Scientist: The target is a Streptomyces protein with a DksA/TraR C4-type zinc finger domain, and the site is a mostly helical surface mixing charged and hydrophobic residues. The binder is a nanobody, numbered sequentially along its chain.

Target: MAGLAPNELDALRENLEEQRRFRIEQLREFGEPSPARAVRLREQRSAGQQEVHLRLAATARMVLADVEAALERMDRGRYGNCHRCARPIPLDRLEIVPQARYCVRCHQAREAER

Starting nanobody: EVQVVESGGGLVQPGGSLRLSCAASGFTSNIPDYIIAWYRQAPGNQHERVAIIIFRTITFYRDSVKGRFTISRDNAKNTGYLQMNSLKSEDTAVYYCATTNLLLFAASGEFDYWGQGTQVTVSS

Co-folded model of the target and the binder:
């Protein structure tokens, strides 16, 4: 059912791991730092800069959670199918958004239901 | 306003080489979180993805160009490149650079910013 070749899964895992590393680093720079670091950053940042960093951190946390969930699906042999329609997610979507749970059509349908 | 401008197209003989450039400007944040992709379109056809680079080193290529084309990026110059070697007549097309923030692509499934295209013609 998954239809992904081993070399395709390897490439997608590499992409997920690079995204994981990137988002962790992004969170270190813009997220919730240690208490001591938080004091230093508040002394250096304007109120506007602080708000932008908090919004970026929230988005990065959401994506990181999806990346880690996708790695877990890959480890359990459950990666590559849309969670709504059960059809394979097209490879060219997974190459860009390897953490995707839904194909583009089902993703758009879920956004419309919100 | 983000702007994307391609350059480097032209007329070349089969077997020749060209290097396309994709200059991006107007980003409000650092560019490493942006995807750079090259698409091409021959008359009467839909766009097809040729190559894509994600972050610094994650690349994917259309099978028909693997081994001949290389995508790269220079984040300090906000510029992407497509090195095209061993060109064939079937590579003749308008080549488009596309970019978007990686986080936004997950929501939309489409690239937000496209250049106007640069013509590549491979003929004897």
């Amino acid at each position: 059912m998954a239809g992904l070749a081993p070399n395709e899964l390897d490439a997608l895992r590499e992409n997920l791991e690079e995204q994981r590393r990137f988002r962790i680093e992004q969170l270190r720079e813009f997220g919730e730092p240690s208490p001591a670091r938080a004091v230093r950053l508040r002394e250096q940042r304007s109120a506007g800069q602080q708000e932008v960093h908090l919004r970026l951190a929230a988005t990065a946390r959401m994506v990181l959670a999806d990346v880690e969930a996708a790695l877990e699906r890959m480890d359990r042999g459950r990666y590559g199918n849309c969670h709504r329609c059960a059809r394979p997610i097209p490879l060219d979507r997974l190459e860009i958004v390897p953490q995707a749970r839904y194909c583009v059509r089902c993703h758009q349908a879920r956004e419309a239901e919100r | 306003e983000v702007q994307v401008v391609e350059s480097g197209g032209g007329l070349v003989q089969p077997g020749g080489s060209l290097r396309l450039s994709c200059a991006a400007s107007g980003f409000t944040s650092n560019i490493p979180d942006y995807i750079i992709a090259w698409y091409r379109q021959a008359p009467g056809n839909q766009h097809e993805r040729v190559a894509i680079i994600i972050f610094r080193t994650i690349t994917f290529y259309r099978d028909s160009v693997k081994g001949r084309f290389t995508i790269s990026r220079d984040n300090a110059k906000n510029t992407g490149y497509l090195q095209m070697n061993s060109l064939k007549s079937e590579d003749t097309a308008v080549y488009y650079c596309a970019t978007t923030n990686l986080l936004l692509f997950a929501a939309s499934g489409e690239f937000d910013y496209w250049g106007q295209g640069t013509q590549v013609t491979v003929s004897s």

Colleague: Every structure and effect on binding here is computed, not measured.

Scientist: What does the nanobody mutant D33V with I58L do?

Colleague: Predicted affinity is about the same, so the start remains the running best. In CDR1, V33 gives up aspartate's salt bridge to target R23 and its contact with F22. In CDR2, L58 keeps target E14 and N15 but loses E18. A new backbone hydrogen bond between binder S108 and target R93 may compensate.

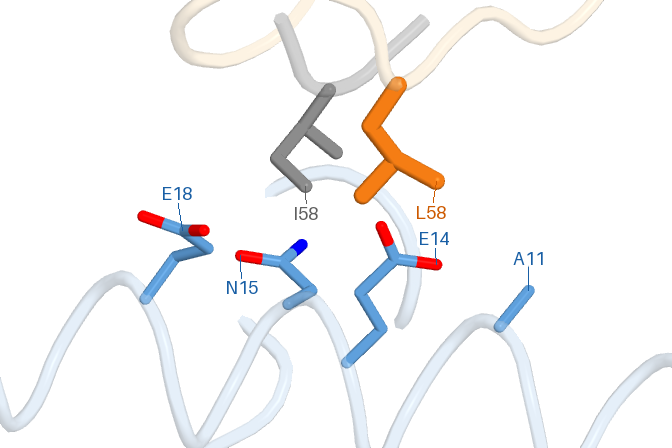
I58L near target A11, E14, N15 and E18, with the old side chain gray, the new one orange and target residues blue. In every panel, a dashed line is a polar contact in that particular model; the text counts only contacts that most of the models share.

Scientist: And L102H, in CDR3?

Colleague: Predicted affinity is far lower. Leucine only grazes target Q19, R23 and I96, and the mutant has no reliable pose, so contacts don't explain the drop.

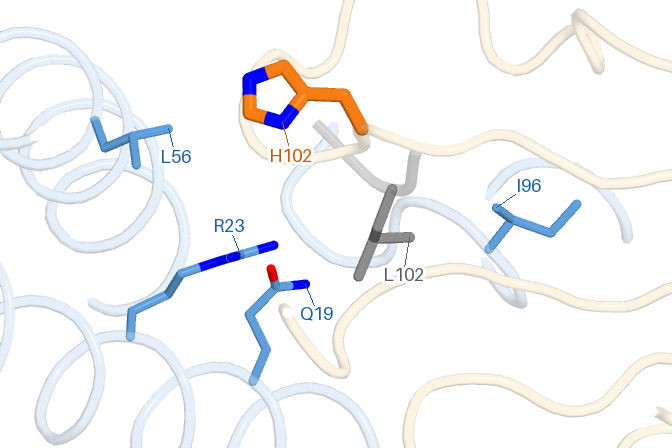
L102H laid onto the earlier pose, with target Q19, R23, L56 and I96.

Scientist: What about F60K, in CDR2?

Colleague: It gives much lower predicted affinity. Phenylalanine rests against target E95. Lysine could in principle pair with that acid, but the mutant cannot be placed confidently, suggesting that the ring's packing matters more.

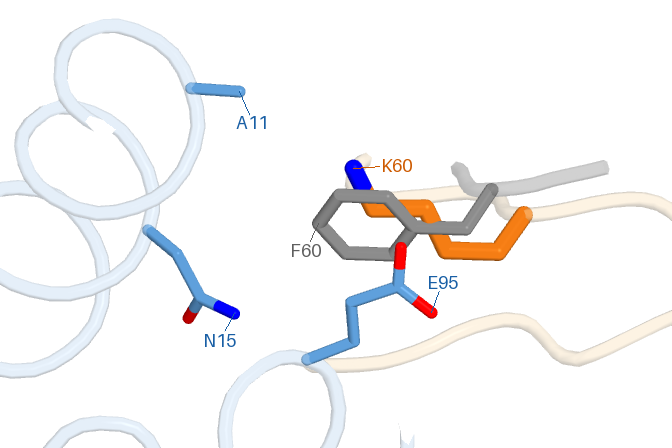
F60K beside target A11, N15 and E95.

Scientist: How does F105Y fare in CDR3?

Colleague: Predicted affinity hardly moves, and the mutation is not kept. Either ring lies against target I96 and V97, so the hydroxyl seems tolerated. Elsewhere, contacts are both gained and lost.

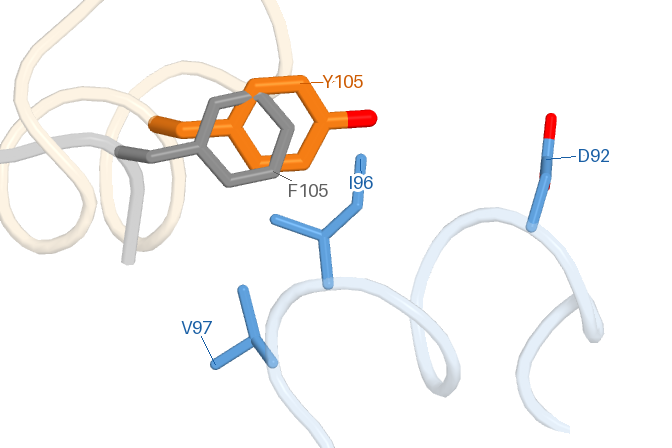
F105Y with target D92, I96 and V97.

Scientist: What happens with I58N?

Colleague: Predicted affinity is lower. Isoleucine lies along target E14, N15 and E18, while asparagine hydrogen-bonds to N15 and E18 but packs only against E18. Polar groups must shed water to pair up, so these bonds may not repay the lost packing.

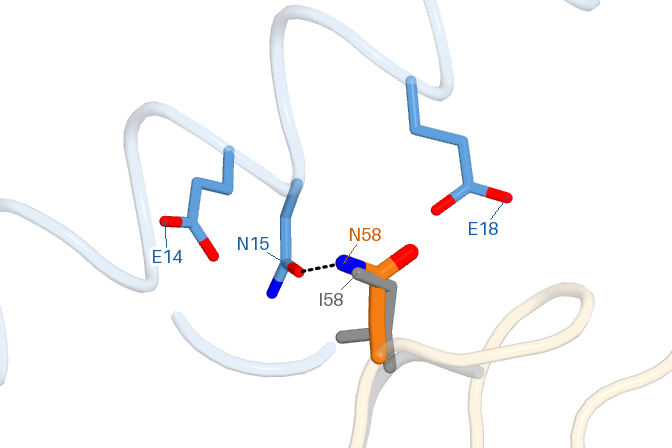
I58N beside target E14, N15 and E18.

Scientist: And F60H?

Colleague: That lowers predicted affinity. Histidine still meets target E95, though binder I58 loses target E14 amid other shifts. A smaller, more polar ring probably covers this surface less well.

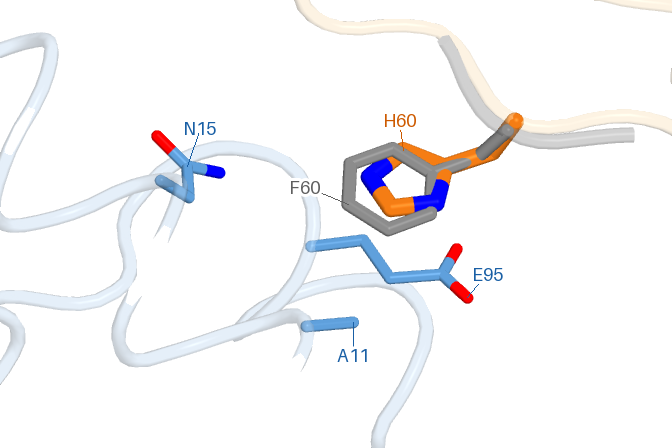
F60H near target A11, N15 and E95.

Scientist: What does L102D do?

Colleague: Predicted affinity is far lower, with no trustworthy pose. Target R23 is a potential partner for an acid, but the space leucine occupies near target I96 may be a poor home for charge.

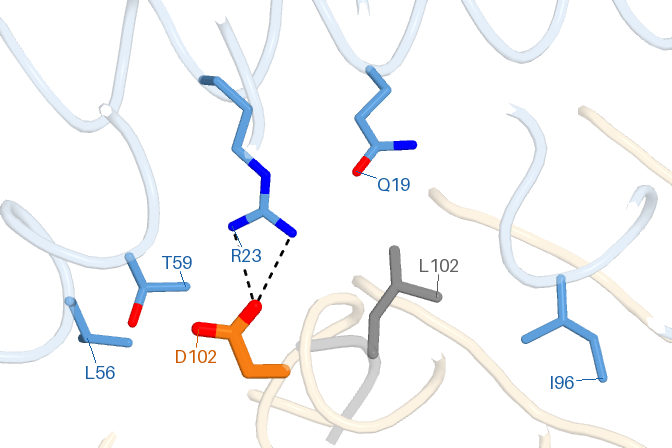
L102D with target Q19, R23, L56, T59 and I96.

Scientist: How about A106S, in CDR3?

Colleague: Predicted affinity is higher, making this mutant the running best. Serine, like alanine, only brushes target V97, so the effect may be indirect. Binder L102 gains packing against target F22 and a backbone hydrogen bond with R23, and framework R49 settles against target D92. Meanwhile, binder D33 loses its salt bridge, and binder L103 leaves target R23 and T59.

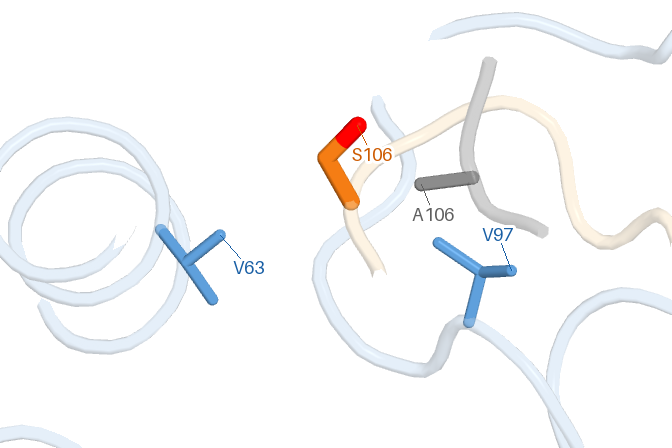
A106S near target V63 and V97.

Scientist: What comes of adding I54L and A107Y?

Colleague: The pair gives higher predicted affinity and joins A106S in the running best. In CDR3, Y107 keeps alanine's backbone hydrogen bond with target R93, adds packing against M62, V63, D66, V97 and Q99, and hydrogen-bonds to D66. Tyrosine suits such a hydrophobic patch with a polar rim. In CDR2, residue 54 only skims target N15, E95 and I96 either way. That points to tyrosine, but neither mutation is tested alone.

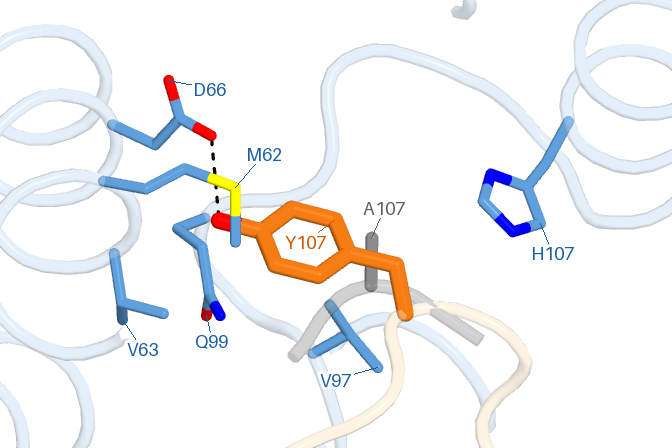
A107Y among target M62, V63, D66, V97, Q99 and H107.

Scientist: And I58K on that background?

Colleague: Predicted affinity is much lower. Lysine forms a salt bridge with target E14 and still touches N15, but loses E18. Binder F60 also loses target A11. An exposed charge pair apparently cannot replace isoleucine's fit along the helix.

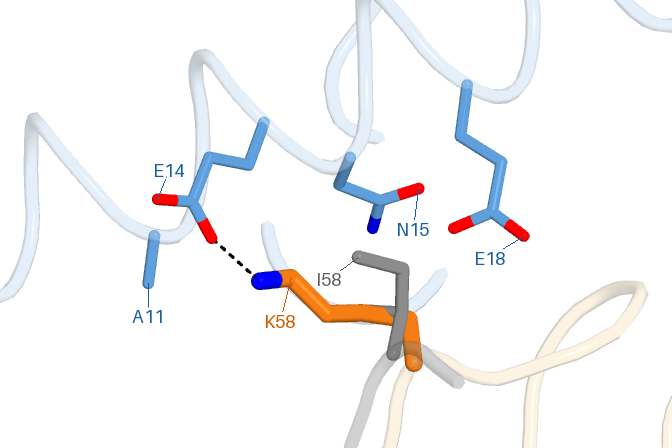
I58K beside target A11, E14, N15 and E18.

Scientist: What about F55M with L102Y?

Colleague: Together they leave predicted affinity far lower. In CDR2, M55 retains phenylalanine's contacts with target E18, Q19 and F22. Y102 keeps leucine's contacts, adds packing against target Q19 and R23, and hydrogen-bonds to Q19. However, binder F60 loses target N15, and binder L103 loses its backbone hydrogen bond with target Q26. The contacts don't clearly explain so large a drop, or which mutation causes it.

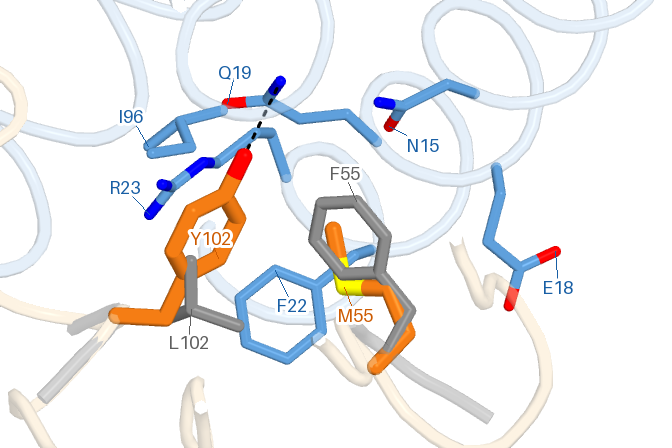
F55M and L102Y with target N15, E18, Q19, F22, R23 and I96.

Scientist: And F55H with F105T?

Colleague: This mutant's predicted affinity is much lower. H55 holds target F22 but loses E18 and Q19, while T105 loses target V97 and finds no lasting partner. Binder L102 and L103 also come away from target F22. Lost hydrophobic packing is a plausible cause, though each mutation's share is unknown.

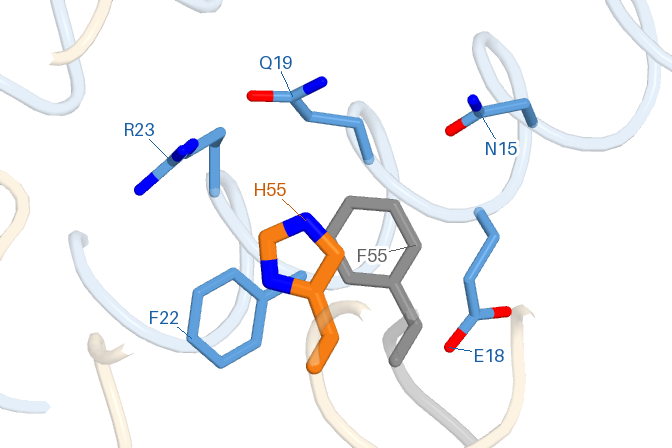
F55H near target N15, E18, Q19, F22 and R23.

Scientist: What does R56S do in CDR2?

Colleague: Predicted affinity is essentially unchanged, so the running best keeps arginine. Neither side chain touches the target consistently, which probably explains the tolerance.

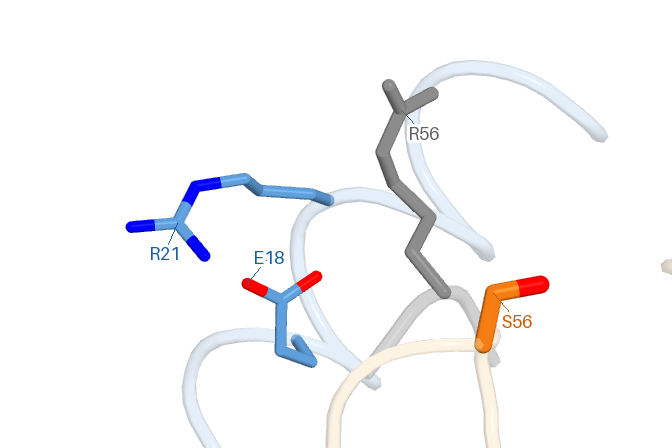
R56S with target E18 and R21.

Scientist: How does I58N with F105E fare?

Colleague: Far lower predicted affinity results, and the pose is uncertain. The original side chains cover target E14, N15, E18 and V97. Making both polar plausibly weakens two patches at once, but the effect of F105E is not isolated.

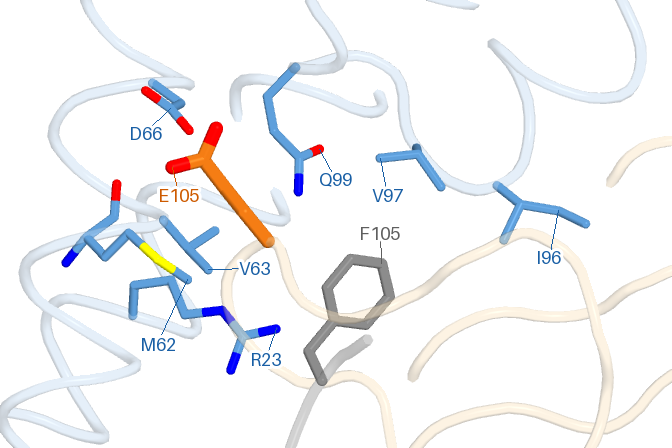
F105E laid onto the earlier pose, with target R23, M62, V63, D66, I96, V97 and Q99.

Scientist: What about L102E?

Colleague: Predicted affinity comes out lower. Glutamate makes no stable contact, giving up leucine's packing against target F22 and the backbone bond with R23. Binder F60 also loses target A11 and N15. As with the other substitutions here, a nonpolar side chain seems preferred.

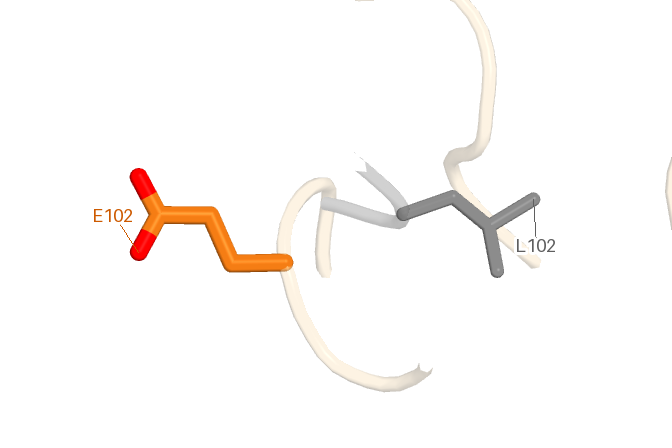
L102E, with the old binder laid onto the new pose and no target residue close enough to draw.

Scientist: And I58N alone, on the running best?

Colleague: Here predicted affinity is much lower. Asparagine touches only target E18, losing E14 and N15 without the hydrogen bonds it makes in the starting background, which may explain the steeper fall.

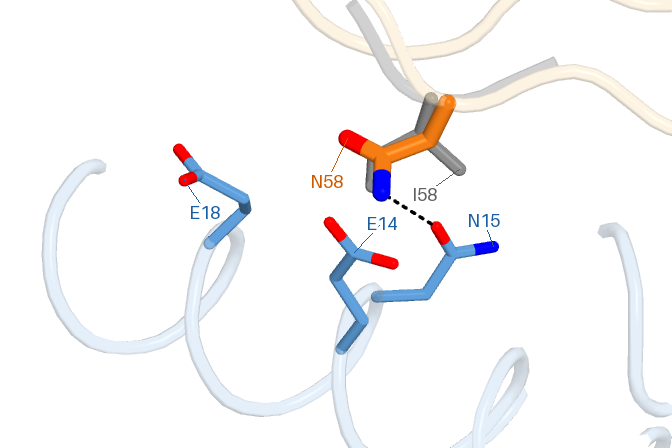
I58N with target E14, N15 and E18.

Scientist: Which design is best overall?

Colleague: The one carrying I54L, A106S and A107Y. Its predicted affinity is far higher than the starting nanobody's, and its interface is modelled with confidence.

Its sequence: EVQVVESGGGLVQPGGSLRLSCAASGFTSNIPDYIIAWYRQAPGNQHERVAIILFRTITFYRDSVKGRFTISRDNAKNTGYLQMNSLKSEDTAVYYCATTNLLLFSYSGEFDYWGQGTQVTVSS

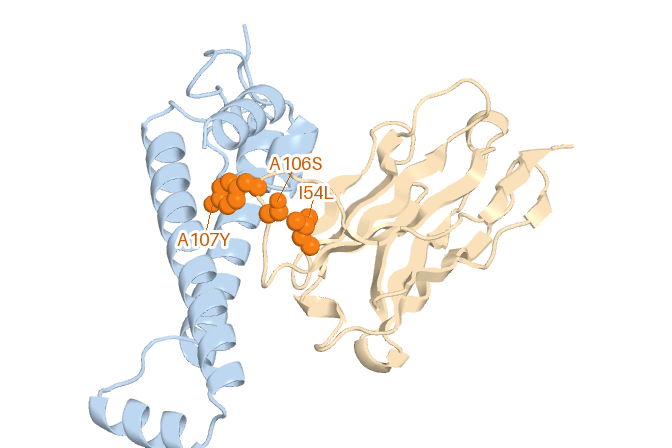
The whole final complex, with the target pale blue, the binder pale orange and side chains that differ from the start as orange spheres.

Scientist: So what does this target want from a binder?

Colleague: The predictions favor hydrophobic packing, even against polar target residues. In CDR2, that means phenylalanine at 55 against target E18, Q19 and F22, a branched aliphatic residue at 58 along target E14, N15 and E18, and phenylalanine at 60 against target A11, N15 and E95.

In CDR3, they favor leucine at 102 against target F22, an aromatic ring at 105 against target V97, and serine at 106. Tyrosine at 107, introduced alongside L54, covers the patch around target V63 and hydrogen-bonds to D66. Binder I52 and F111 against target I96, and the salt bridge from binder R49 to target E95, also belong to the modelled interface, though no mutation tests them.

They disfavor asparagine or lysine at 58, histidine or lysine at 60, and histidine or acids at 102. At those positions, trading nonpolar packing for a possible hydrogen bond or salt bridge lowers predicted affinity.